The target is acylphosphatase from Cytophagales.

Target sequence: MVYAFKKQTMKKSLIIRISGQLGGTLFRQAARQRAEKLGLTGTARNQSNGELRIEVEGEEEALQTFQEWCKTGPEGTQVDHVEVMDGPLQEFDRFMEMR

Starting minibinder sequence: SVEEALAAYERAMRRYFAKHRRKLARQKTPRGRQRVLRRTERYMARVYLRLLLRHIAEDPSDEPDTLAELREEAAFFGRRAAKAFLRLVEAEEQ

Computed backbone of the complex, before any changes:
Amino acid sequence: MVYAFKKQTMKKSLIIRISGQLGGTLFRQAARQRAEKLGLTGTARNQSNGELRIEVEGEEEALQTFQEWCKTGPEGTQVDHVEVMDGPLQEFDRFMEMR
Amino acid sequence: SVEEALAAYERAMRRYFAKHRRKLARQKTPRGRQRVLRRTERYMARVYLRLLLRHIAEDPSDEPDTLAELREEAAFFGRRAAKAFLRLVEAEEQ
Repeated sequence: MVYAFKKQTMKKSLIIRISGQLGGTLFRQAARQRAEKLGLTGTARNQSNGELRIEVEGEEEALQTFQEWCKTGPEGTQVDHVEVMDGPLQEFDRFMEMR
Repeated sequence: SVEEALAAYERAMRRYFAKHRRKLARQKTPRGRQRVLRRTERYMARVYLRLLLRHIAEDPSDEPDTLAELREEAAFFGRRAAKAFLRLVEAEEQ
């Protein structure tokens, strides 16, 4: 009898601010799709200053993969800066693009 | 701006929490707590929708947003508010 031990995964929350040429809603839409594939929840919102603000929660490895992707983003965009900070867990139930 | 709308929503949420925290804290059963939290969720979703619609009217940008999409966003924020309300009350019990 073999039970597979799964290491308890600690959920984390990040706040990510991205600046550059983000293609209007292109980066935001791509971020949602990527987060969903990685099993992450949160929000993505274009800000009036031109930045994309992302609040994202999930497993640490998935978060690391996601934030690395943010340095490049989808084809057709240019990322100038990515700022990552720890955020509080909010228990988002999905990843939602916000207006 | 969207930032101003979000700040207004956060202020409304904090006012709601301060006003109603005892109502949630007095619930002795999970069913009672769920009832208060569902009420919180619905109310805060309506507040968010009102503020979002005002923002759109003042600063139209992307058209069209469907009413269904706007309501989905409001519902998401209502659920987030209810979870935050519960966490606040539970923290005070500690």

Every structure and every change in binding described here is computed, not measured.

Can I order binder Tyr48 to Leu without worrying about losing binding? No, predicted binding falls far below that of the starting design, which remains the incumbent, the best design so far. Tyr48, in helix 2, hydrogen-bonds to target Arg45. Leucine has no hydroxyl to make that bond and no aromatic ring to fill the space. Either loss could matter, as the mutant cannot be placed reliably on the target.

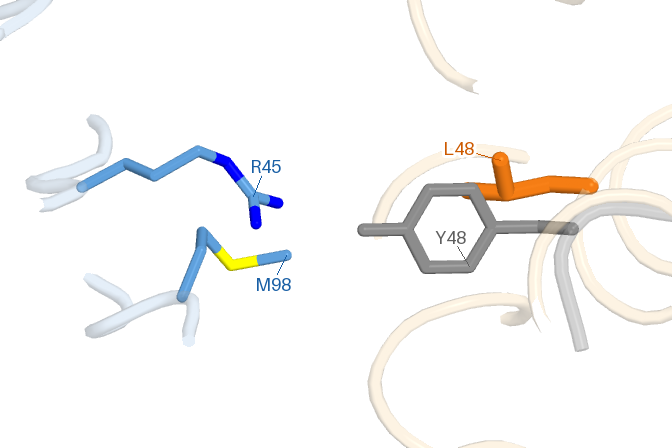
Tyr48 to Leu, with the old side chain in gray, the new one in orange, and target Arg45 and Met98 in blue. Here and below, any dashes link polar atoms that lie close in one sampled model; the discussion ignores those that don't recur across predictions.

Is binder Arg79 to Gln something I'd regret ordering? Probably; predicted binding gets worse. Arg79, in helix 3, forms a salt bridge with target Asp93 while lying near the positive target Arg94. The mutant's position is uncertain, but neutral glutamine presumably gives up more attraction than it relieves repulsion.

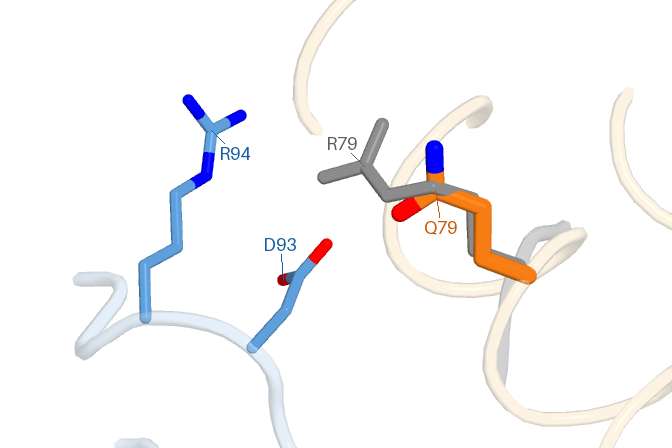
Arg79 to Gln, with target Asp93 and Arg94.

Is the mutant with binder Glu73 to Arg a stronger or weaker binder than the incumbent? Much weaker, by prediction. Glu73, in helix 3, pairs with target Arg45, rests against target Met98 and hydrogen-bonds to the backbone of target Arg99. No dependable complex emerges for the mutant, plausibly because it brings a positive charge to an already positive patch.

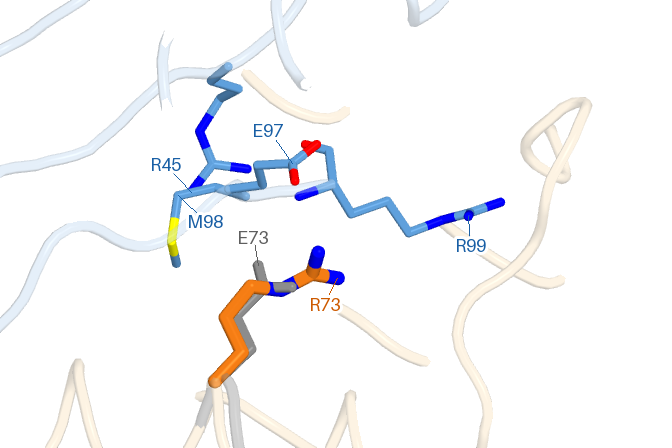
Glu73 to Arg, laid onto the earlier design's pose, with target Arg45, Met98 and Arg99.

In the computational model, does binder Arg87 to Glu tighten or loosen the complex? It loosens it greatly. Arg87, late in helix 3, lies against target Glu91 and forms a salt bridge with it. The replacement would set one acid opposite another, which probably explains why the mutant finds no settled position.

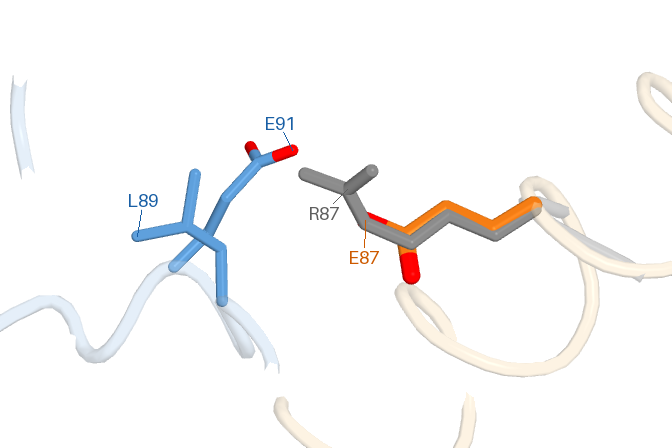
Arg87 to Glu, laid onto the earlier design's pose, with target Leu89 and Glu91.

Could you help me understand how binder Phe77 to Val affects recognition of the target? Predicted recognition improves, and this mutant becomes the incumbent. Phe77, in helix 3, presses against target Met98, which valine only grazes. Elsewhere, binder Glu72 gains a salt bridge with target Arg32, and binder Glu73 and Arg80 settle against target Arg99 and Phe92, respectively. Binder Glu3 loses a hydrogen bond to the backbone of target Ser48. The smaller side chain may let the rest of helix 3 sit better.

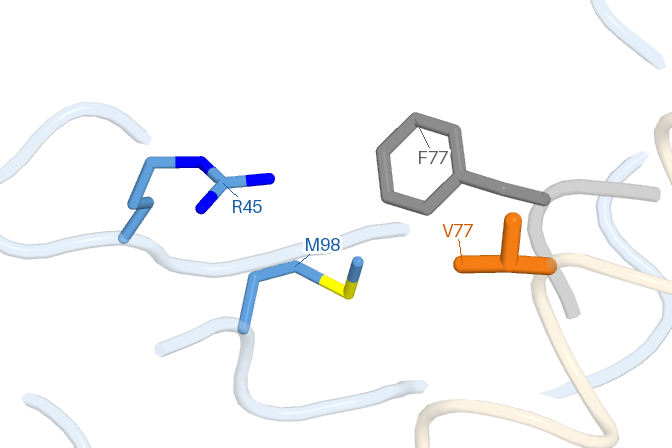
Phe77 to Val, with target Arg45 and Met98.

Can I order binder Lys83 to Arg without worrying about losing binding? Yes, binding is expected to hold about steady, though the replacement is not carried forward. Lys83, in helix 3, hydrogen-bonds to the backbone of target Glu91. Arginine instead forms a salt bridge with target Asp93, while binder Asp65 stops packing against target Arg99. The positive charge is kept, and the exchange of contacts appears roughly even.

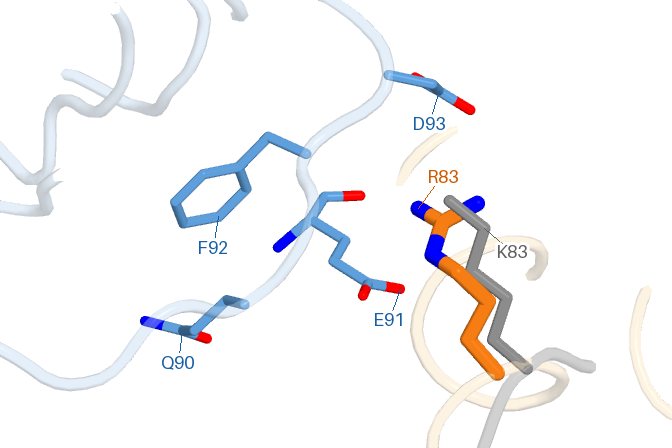
Lys83 to Arg, with target Gln90, Glu91, Phe92 and Asp93.

Is binder Glu63 to His something I'd regret ordering? Not really; predicted binding is about the same, and the incumbent stays. Glu63, in a loop, touches target Thr25, whereas histidine makes no lasting contact. Binder Asp65 loses its packing and salt bridge with target Arg99, but binder Asp62 gains a salt bridge with target Arg28, which may compensate.

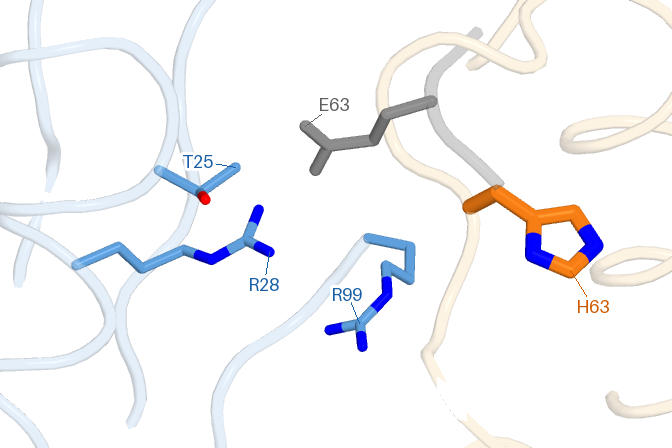
Glu63 to His, with target Thr25, Arg28 and Arg99.

Does binder Glu73 to His give stronger or weaker binding than the incumbent? Far weaker, in the prediction. In the incumbent, Glu73 lies against target Met98 and Arg99 and hydrogen-bonds to the latter's backbone. The mutant yields no trustworthy arrangement to inspect, but a largely neutral ring is probably a poor substitute for a flexible acid in these positive surroundings.

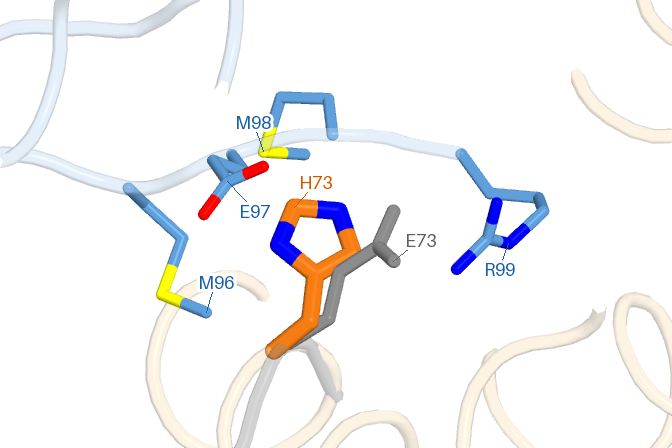
Glu73 to His, laid onto the earlier design's pose, with target Met96, Glu97, Met98 and Arg99.

In the computational model, does binder Glu72 to Trp tighten or loosen the complex? It loosens it. Glu72, in helix 3, forms salt bridges with target Arg32 and Arg94 and touches target Met96. Tryptophan lies against Arg94 and Met96 but offers no charge. Binder Asp65 also lets go of target Arg99, and binder Phe76 of target Arg94. Gains elsewhere, including a hydrogen bond from binder Tyr48 to target Arg45, apparently cannot cover these losses.

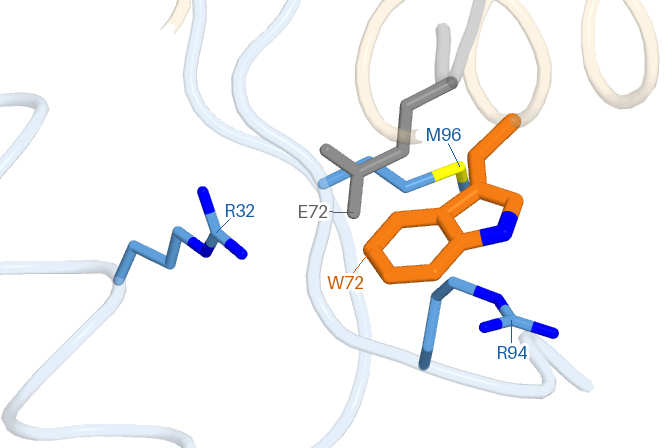
Glu72 to Trp, with target Arg32, Arg94 and Met96.

Could you explain what binder Leu52 to Ala does to recognition of the target? Predicted recognition suffers. Leu52, in helix 2, rests against target Arg99, and the shorter alanine has no consistent partner. Binder Asp65 loses its hold on Arg99 too, although binder Glu73 gains a salt bridge to it. Arginine has a hydrocarbon stem as well as a charged tip, and the result suggests that nonpolar support for this one matters.

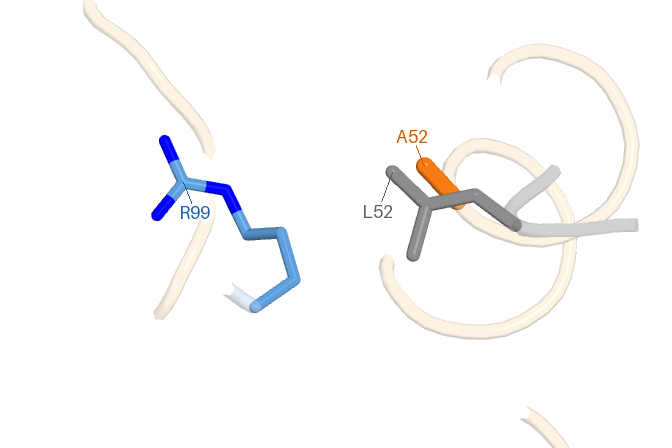
Leu52 to Ala, with target Arg99.

Can I order binder Glu72 to Asp without worrying about losing binding? Yes, predicted binding stays about level, and the incumbent keeps its place. The shorter acid retains the salt bridge with target Arg94 while giving up target Arg32 and Met96, and binder Arg87 gains a hydrogen bond to the backbone of target Gln90. Taken with the tryptophan mutant, this suggests that pairing with Arg94 is the main job of position 72.

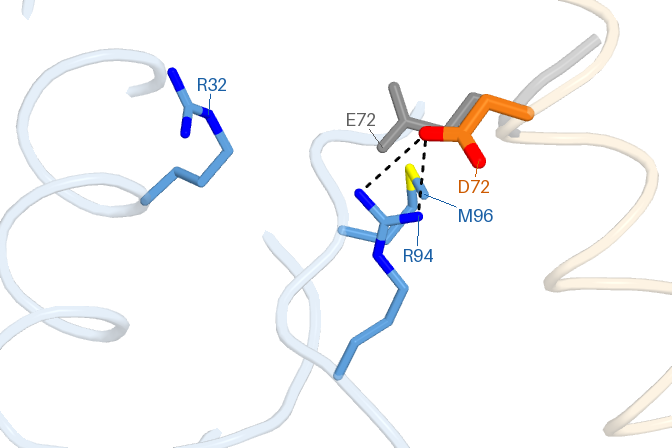
Glu72 to Asp, with target Arg32, Arg94 and Met96.

Is binder Glu73 to Ile something I'd regret ordering? Probably; predicted binding gets much worse. Isoleucine could in principle rest against target Met98 as glutamate does, but its side chain cannot hydrogen-bond to the backbone of target Arg99, and the mutant has no convincing fit. Arginine, histidine and isoleucine all fare badly here, which points to a need for the acidic group.

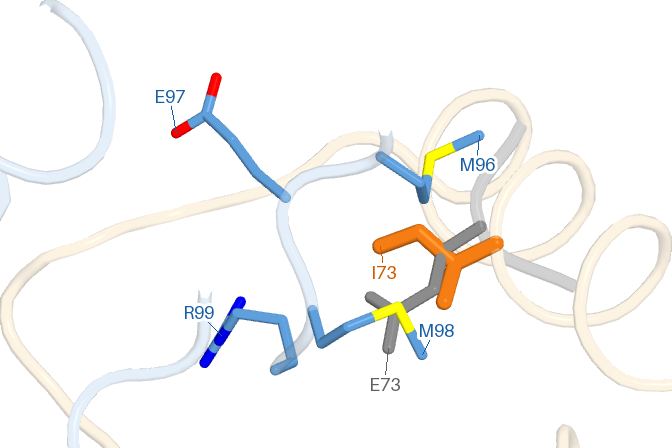
Glu73 to Ile, with target Met96, Glu97, Met98 and Arg99.

Is the mutant with binder Phe76 to Glu a stronger or weaker binder than the incumbent? It is predicted to be far weaker. Phe76, in helix 3, nestles among target Thr43, Phe92, Arg94, Met96 and Met98. The mutant's placement is unresolved, but burying a charge in this largely nonpolar patch is likely to be costly.

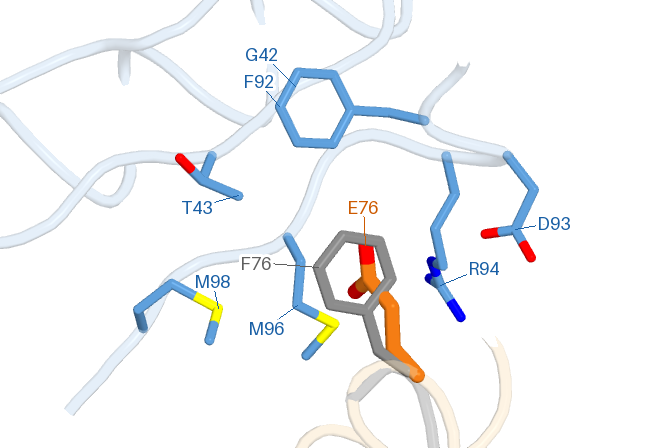
Phe76 to Glu, laid onto the earlier design's pose, with target Thr43, Phe92, Arg94, Met96 and Met98.

In the computational model, does binder Phe76 to Ile tighten or loosen the complex? It loosens it severely, leaving no reliable picture of the contacts. Isoleucine is hydrophobic, but it is smaller than phenylalanine and branches near the backbone. The patch around target Phe92, Met96 and Met98 seems to need the ring's size and flat shape as well as its nonpolar character.

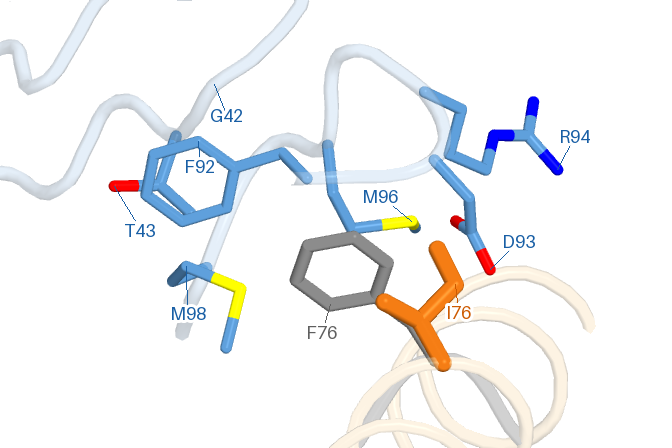
Phe76 to Ile, laid onto the earlier design's pose, with target Thr43, Phe92, Arg94, Met96 and Met98.

Could you help me understand how binder Leu86 to Arg affects recognition of the target? Predicted recognition improves greatly, and this mutant, which also carries Val77, becomes the incumbent. Leu86, late in helix 3, has no regular contact with the target, whereas arginine reaches target Glu91 to form a salt bridge. Binder Arg80 and Lys83 gain salt bridges with target Glu55 and Asp93, respectively, though binder Glu72 loses its bridge to target Arg32. The added positive charge seems to secure this end of the helix against the target's acidic residues.

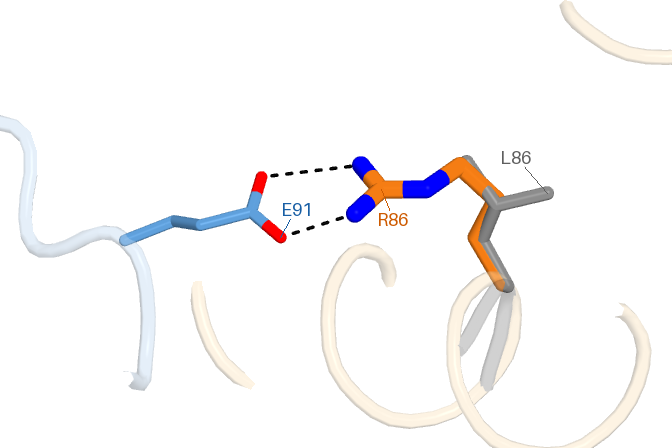
Leu86 to Arg, with the old binder laid onto the new pose beside target Glu91.

Can I order binder Glu63 to Asp without worrying about losing binding? No, predicted binding drops steeply. In the current incumbent, Glu63 forms a salt bridge with target Arg28, and aspartate, a carbon shorter, keeps no stable contact. Reach may be the problem. Histidine is tolerated here in the earlier incumbent, but that design has no such bridge to lose, and in that mutant binder Asp62 engages Arg28.

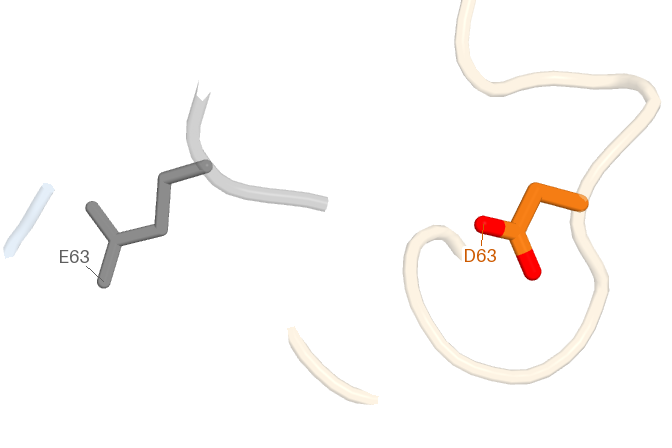
Glu63 to Asp, with the old binder laid onto the new pose and no target residue near enough to draw.

Is binder Asp65 to Val something I'd regret ordering? No, it improves predicted binding, and the mutant becomes the incumbent. Asp65, in the loop before helix 3, both touches target Arg99 and forms a salt bridge with it. Valine keeps only the packing, but binder Leu70 now joins it against Arg99. Binder Glu63 also meets target Thr25, and binder Tyr48 regains its hydrogen bond to target Arg45. Nonpolar packing around Arg99, together with these adjustments, appears to outweigh the lost charge pair.

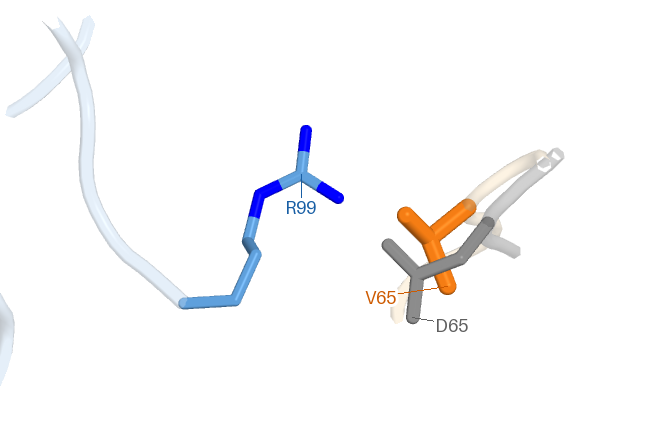
Asp65 to Val, with target Arg99.

The best design overall carries Phe77 to Val, Leu86 to Arg and Asp65 to Val. It is predicted to bind far better than the starting design, and its interface is modelled with confidence.

Final sequence: SVEEALAAYERAMRRYFAKHRRKLARQKTPRGRQRVLRRTERYMARVYLRLLLRHIAEDPSDEPVTLAELREEAAFVGRRAAKAFRRLVEAEEQ

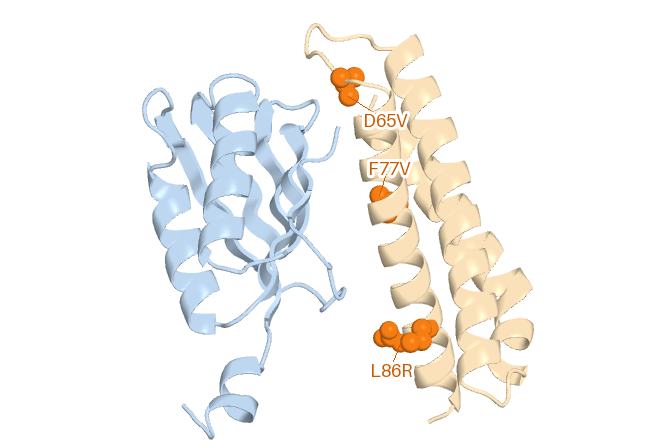
The whole final complex, with the target in pale blue, the binder in pale orange and the side chains that differ from the start as orange spheres.

The predictions favor a binder whose helix 3 carries most of the interface. At its center they call for phenylalanine at position 76, against target Phe92, Met96 and Met98, and glutamate at 73, beside target Arg45 and the backbone of target Arg99. Next door, at 77, compact valine does better than phenylalanine.

Around that center, they favor charges that complement the target. Binder arginines at 79, 86 and 87 meet target Asp93 and Glu91, and either lysine or arginine serves at 83. Either acid at binder position 72 can pair with target Arg94, while position 63 appears to need glutamate's length once it pairs with target Arg28. Binder Leu52 and Val65 give target Arg99 nonpolar support, and binder Tyr48 offers target Arg45 a hydrogen bond.

The predictions argue against replacing binder Glu73 or Phe76, removing the charge at 72 or 79, reversing it at 87, or shortening the side chains at 48, 52 and, when it reaches target Arg28, 63.